Client: What is the target, and where is the site?

Consultant: It is Prp, a ribosomal processing cysteine protease from Eubacteriales. The site is mostly helical, with some strand and loop at its edges.

Client: Here are the sequences.

Target: MTKIRFTLKSGQPVSFLMEGHAGAGLSGNDIVCAALSSAAYMAANTITDVMGVRADAAVSDARFSLSLPDDTPREAIQVMEGLRLHFVQLEDQYPASIQLENTEV

Starting minibinder, 85 residues: SLNAYVKKLAKTVQSFSLDQKKIFLKIQYDAFLNILKGAFGEKAEDYAGESFDDFTDEDFKDPAKAMEKLMKQQQEAAKKLMENS

This is the structural model for those sequences.
Amino acid sequence: MTKIRFTLKSGQPVSFLMEGHAGAGLSGNDIVCAALSSAAYMAANTITDVMGVRADAAVSDARFSLSLPDDTPREAIQVMEGLRLHFVQLEDQYPASIQLENTEV
Amino acid sequence: SLNAYVKKLAKTVQSFSLDQKKIFLKIQYDAFLNILKGAFGEKAEDYAGESFDDFTDEDFKDPAKAMEKLMKQQQEAAKKLMENS
């Protein structure tokens, strides 16, 4: 079971936190955990390394988080929204493996 | 670090069965398209480059390398987004 929480500001995603077996799913046959981790990495890499956004990215065996600063360009927010919509689709396909929450602040 | 994380992820994916590798790559390609849709909306497919049907048996046997190809396509699309915005 992987828990994912997006924090929304005016309906737009400004951070995510992925917890549970994100890194630990890599120790077994959990394809879904590997796919979640890979997608999160793709979005984080695009935002930080390609778009040059100074986001706060943290990864460990059990947690992956990304927090966007207040001055994040719209294009980076759009990448984050694409990731969020992807996780919505994956939760629909794998409802026993993914718990997704969206919290407006 | 993100680099250490992705290396560990690649190693795990390489240990999957062939059927699991195919499932993983389909999901990864869908992630690539969904992220592009967030950024470009309905024009996302214009920036995708390759279709999933372009993946070969060799790509399915080496999903870490296929992931790298998708990552590079995503990076190029993101550069175009920054230029056109």

How do they meet?

Consultant: Binder helix 1 lies against target S37, Y41, V59 and F64. Helix 2 runs from target I31 past S38 and M42 to H86, and helix 5 reaches target N45, V50 and M51. All structures and binding effects here are computed, not measured. Each round mutates the parent, meaning the best binder so far.

Client: Round 1 is Y5M/I27A/N34P/M82F. What happens?

Consultant: It is strongly disfavored by the calculation, and no reliable pose emerges. In the parent, binder Y5 hydrogen-bonds to target S37, I27 touches target L90 and Y94, and N34 hydrogen-bonds to target H86. Proline could disrupt helix 2, but no mutation is tested alone.

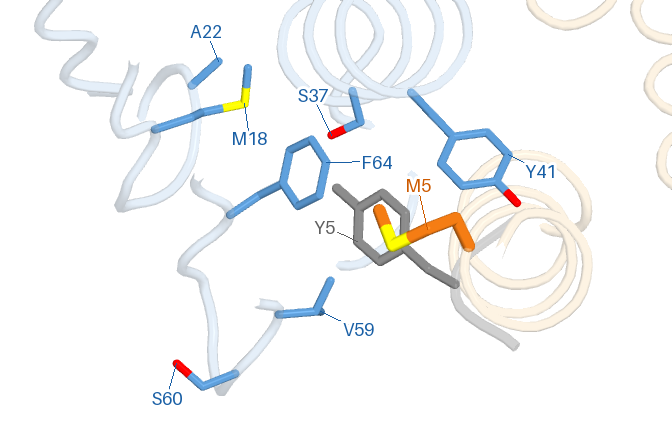
Y5M near target S37, Y41, V59 and F64, with the old side chain gray, the new one orange and target residues blue. Dashes in these pictures mark polar contacts in a single prediction; the discussion ignores those that don't recur across predictions.

Client: What about F32Y in round 2?

Consultant: Predicted binding is essentially unchanged. Either ring rests against target M42, and the added hydroxyl finds no partner there. The parent stays.

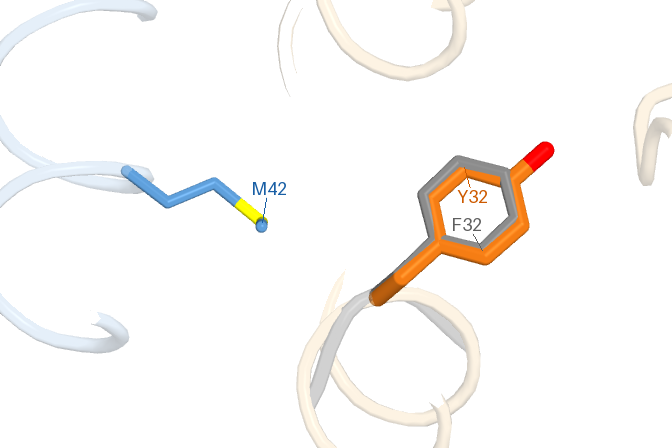
F32Y beside target M42.

Client: And round 3, N3Q/Q28R/I35R/L70Y?

Consultant: Predicted binding is sharply reduced, and the binder cannot be placed with confidence. Parent Q28 hydrogen-bonds to target S38, while I35 sits against target M42 and A43. Long, charged arginines may fit these close quarters poorly, though the other mutations could contribute.

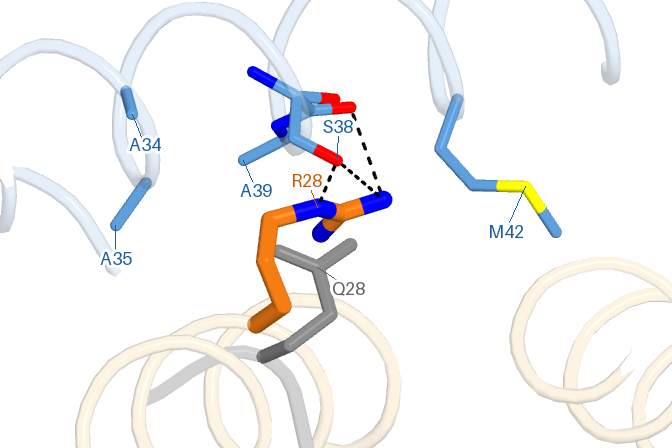
Q28R near target A35, S38, A39 and M42.

Client: How does round 4, T12E/Q28H/I35L/Q74N, fare?

Consultant: It is favored by the calculation and becomes the parent. Binder H28 keeps the hydrogen bond to target S38 and adds contact with M42. Binder L35, branching farther from the backbone than isoleucine, reaches beyond target M42 and A43 to G82 and L83. Binder N74 gains a hydrogen bond to target T46. These gains plausibly outweigh placing E12 near the like charge of target D30, but the credit belongs to the set.

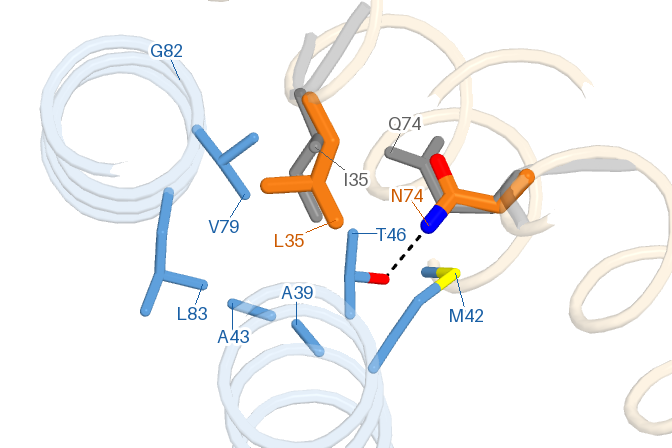
I35L and Q74N among target M42, A43, T46, G82 and L83.

Client: Round 5 brings Y5N/K8R/H28Q/L35I. What is the result?

Consultant: Predicted binding is greatly reduced. The reversions give up binder 28's contact with target M42 and binder 35's reach to target G82 and L83. Binder N5 touches only target Y41, and R8 loses the salt bridge K8 made with target D61. The losses cannot be weighed separately.

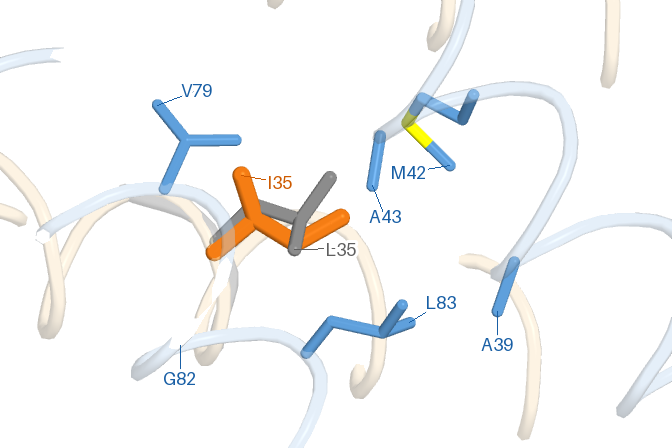
L35I near target M42, A43, G82 and L83.

Client: What does A31I do in round 6?

Consultant: The calculation strongly disfavors it and finds no dependable pose. Binder A31, in helix 2, nestles against target A39 and H86. Since this is the only mutation, I infer that the space accepts a methyl group but not a bulky, branched side chain.

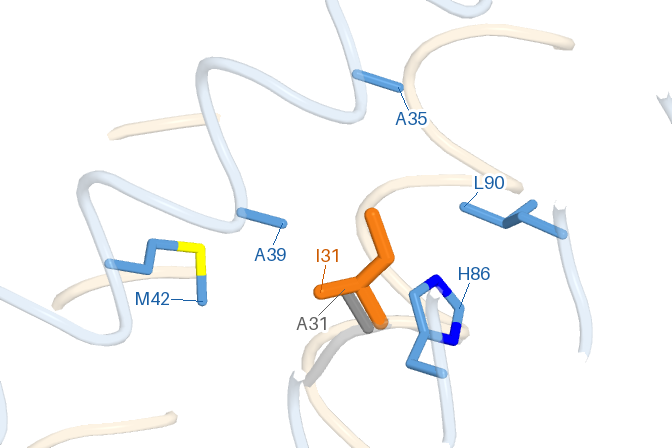
A31I near target A35, A39, M42 and H86.

Client: Where does round 7, L2E/K8T/F16D/Q75L, land?

Consultant: Predicted binding is heavily reduced, with the pose left uncertain. Parent L2 lies against target Y41, A44 and F64, and loop residue F16 covers target D30, I31 and A34. Carboxylates probably suit neither largely nonpolar patch, especially beside target D30. Threonine also cannot replace binder K8's salt bridge.

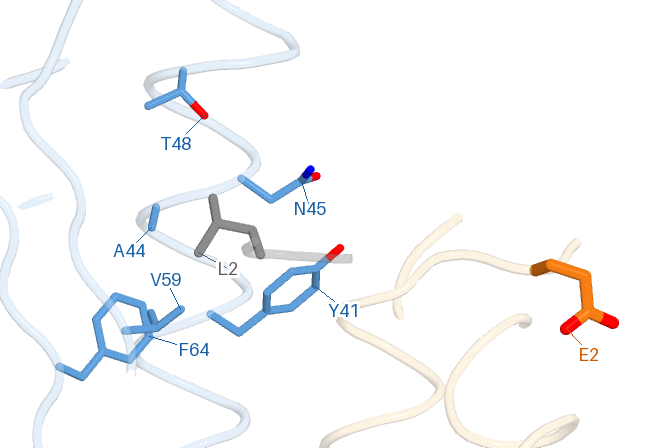
L2E, overlaid on the parent's pose, near target Y41, A44 and F64.

Client: And Y5F/I23V/I27F/M67F in round 8?

Consultant: That set is disfavored by the calculation. Binder F5 keeps tyrosine's packing but lacks the hydroxyl for hydrogen bonds to target H21 and S37, and the shorter V23 only grazes target I31. Binder F27 and F67 add contact with target I31 and S38, respectively, so extra aromatic contact does not guarantee a gain.

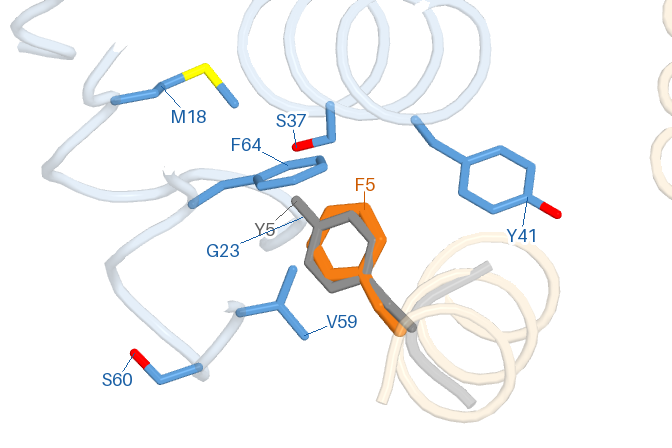
Y5F near target S37, Y41, V59 and F64.

Client: Round 9 is Y5E. How does it compare?

Consultant: Predicted binding is improved, making this the parent. Binder E5 touches target Y41 and V59 but gives up the hydrogen bonds to H21 and S37, and binder K8's salt bridge disappears too. Elsewhere, binder N3 gains a hydrogen bond to target N45, and L9 meets target Y41. Helix 1 may settle differently without the ring, but the contacts do not clearly explain the gain.

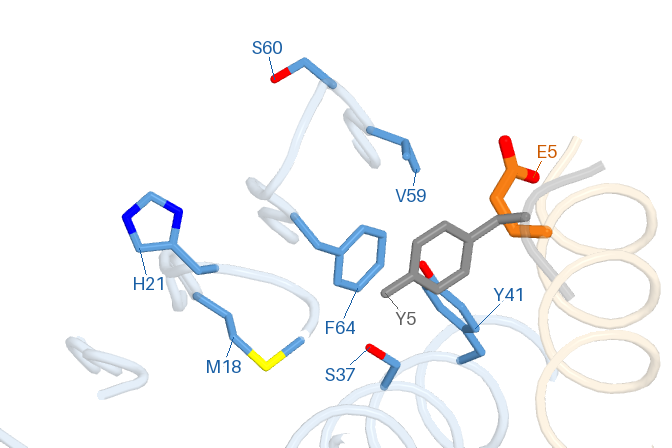
Y5E near target H21, S37, Y41 and V59.

Client: What comes of D19E in round 10?

Consultant: The calculation is indifferent. Neither acid at this helix 2 position keeps contact with the target, so D19 stays.

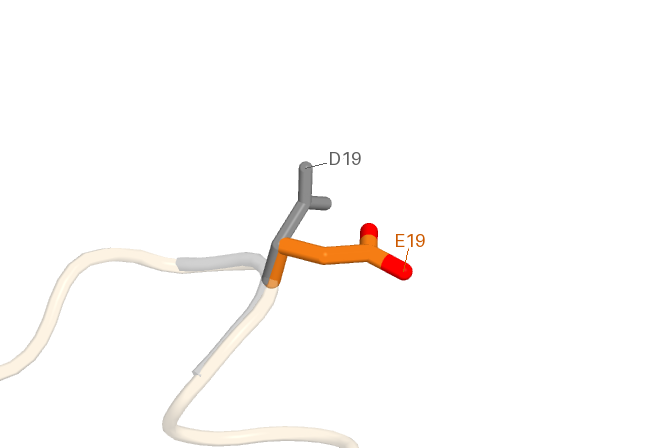
D19E, with no target residue close enough to draw.

Client: How about round 11, L9M/F24Q/L35R/Q75I?

Consultant: It is strongly disfavored by the calculation, with no trustworthy complex. Parent L9 and F24 both cover target A34 and S38, and L35 fills the nonpolar pocket by target A43 and L83. Polar replacements at 24 and 35 probably sacrifice that packing. Arginine at 35 has again appeared in a large predicted loss, though never alone.

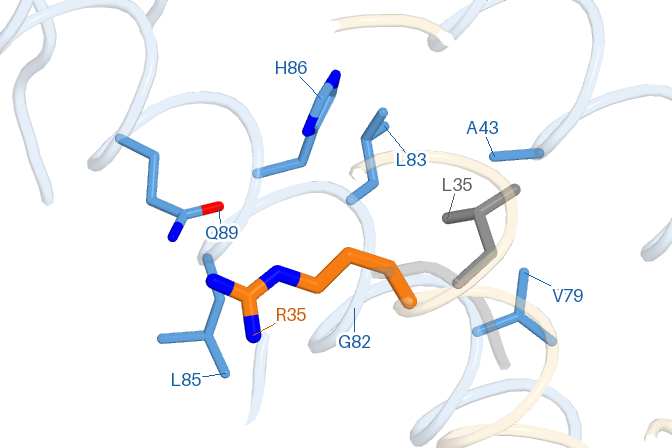
L35R near target A43, V79, G82, L83 and H86.

Client: What follows from L2F/E5V/A31I/Q75P in round 12?

Consultant: Again predicted binding is much reduced, and no pose is convincing. A31I was strongly disfavored alone and may suffice to explain this. Proline could also distort helix 5, where Q75 meets target V50. We learn little about L2F or E5V beside target Y41.

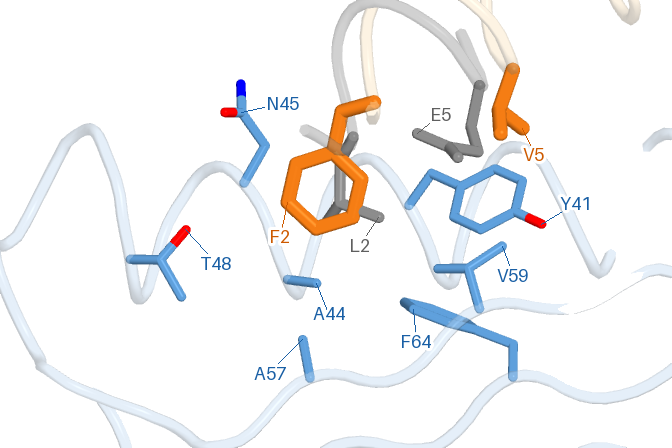
L2F and E5V near target Y41, A44, V59 and F64.

Client: And round 13, I23Q/F32M/G38S/M82L?

Consultant: The calculation favors it, so all of these carry forward. Binder Q23 keeps contact with target I31 and adds a hydrogen bond to Y94. Where glycine hardly reached the target, binder S38 hydrogen-bonds to target Q78 and the backbone of G82. Binder M32 stays against target M42, and L82 trades target E75 for nonpolar V50 while keeping M51. The new polar pairings are a plausible cause, but none is isolated.

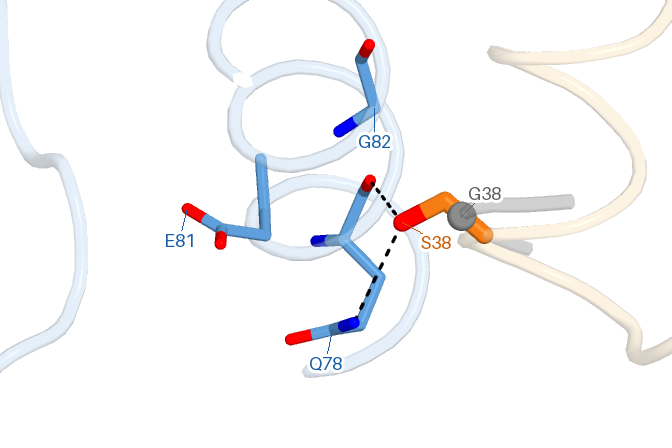
G38S beside target Q78, E81 and G82.

Client: Does P63A matter in round 14?

Consultant: Predicted binding is about the same. Neither residue at this helix 5 position has a lasting target contact, and the parent is kept.

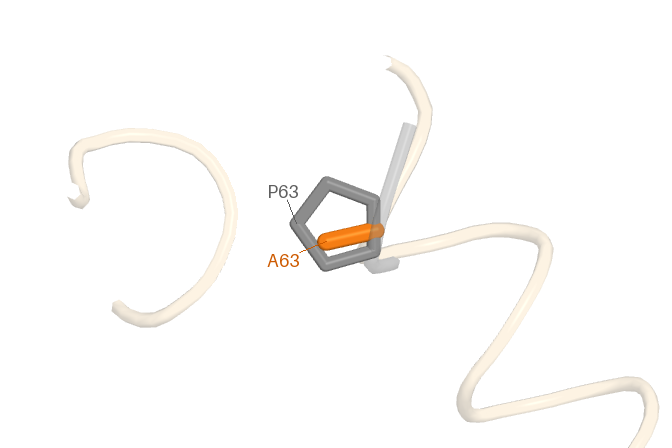
P63A, with no target residue within drawing range.

Client: What about H28D in round 15?

Consultant: It is neither favored nor disfavored by the calculation, so H28 remains. Aspartate keeps the hydrogen bond to target S38 but loses the packing against S38 and M42. That suggests the histidine ring is dispensable here.

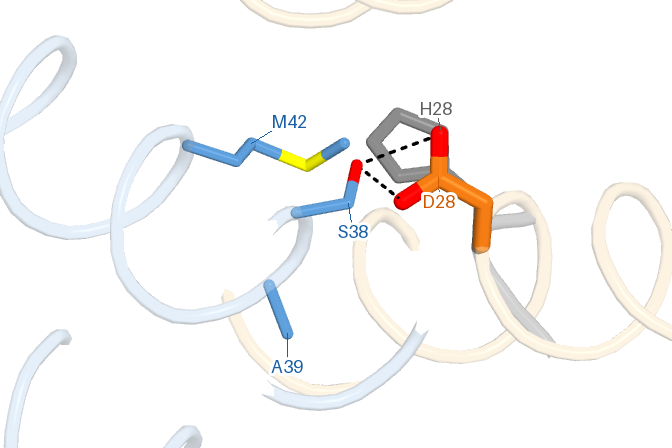
H28D near target S38, A39 and M42.

Client: How does E5D/V6G/F16Y/L82F do in round 16?

Consultant: Predicted binding is reduced. Binder D5 keeps glutamate's contacts, but G6 nearly loses target Y41 and may loosen helix 1. Binder Y16 holds target I31 while losing D30 and A34, and F82 swaps target V50 for E75. Binder N34's hydrogen bond to target Q89 also goes. Any of these could contribute.

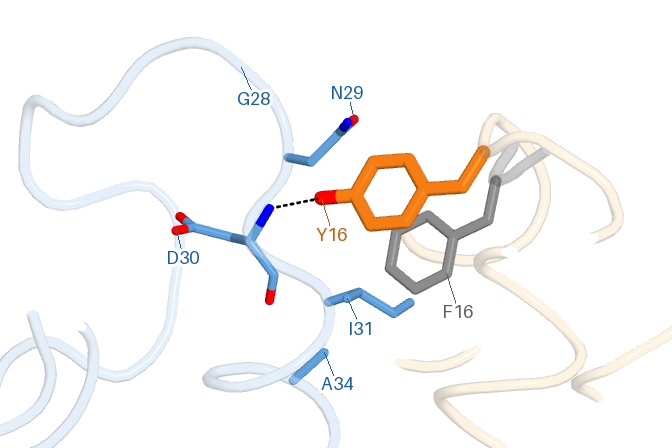
F16Y near target D30, I31 and A34.

Client: Which design comes out best overall?

Consultant: The round 13 design, which also carries the mutations of rounds 4 and 9. Its predicted binding is greatly improved over the start, and its modelled interface is confident.

Its sequence is: SLNAEVKKLAKEVQSFSLDQKKQFLKIHYDAMLNLLKSAFGEKAEDYAGESFDDFTDEDFKDPAKAMEKLMKQNQEAAKKLLENS

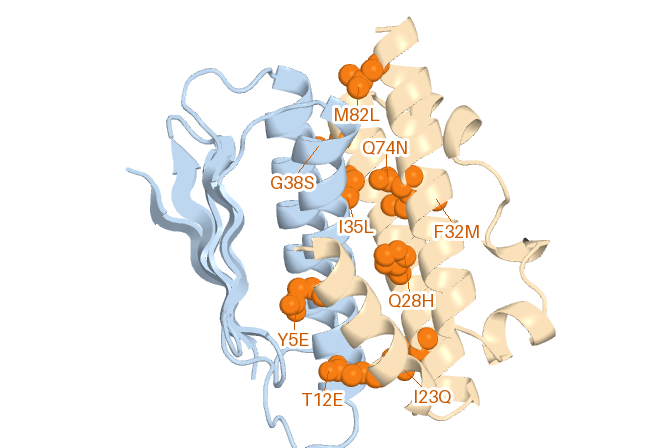
The final complex, with the target pale blue, the binder pale orange and side chains that differ from the start as orange spheres.

Client: So what does this target want from a binder?

Consultant: The predictions favor a nonpolar core along helix 2, with binder F24 over target A34 and A35, a small alanine at 31 against target A39 and H86, and leucine at 35 reaching target G82 and L83. Methionine or an aromatic at binder 32 can cover target M42. The best design also keeps binder L2, V6 and L9 around target Y41, F16 against target I31, and L82 against target V50 and M51.

Around that core, they favor designs with hydrogen bonds from binder 28 to target S38, Q23 to target Y94, N34 to target H86 and Q89, binder S38 to target Q78, and N74 to target T46. At binder 5, glutamate is preferred to tyrosine.

The clearest thing to avoid is bulk at binder 31, as with isoleucine. The predictions also disfavor sets that put charge at binder 2, 16 or 35, or proline or glycine at helical contact positions, though those warnings rest on combined mutations.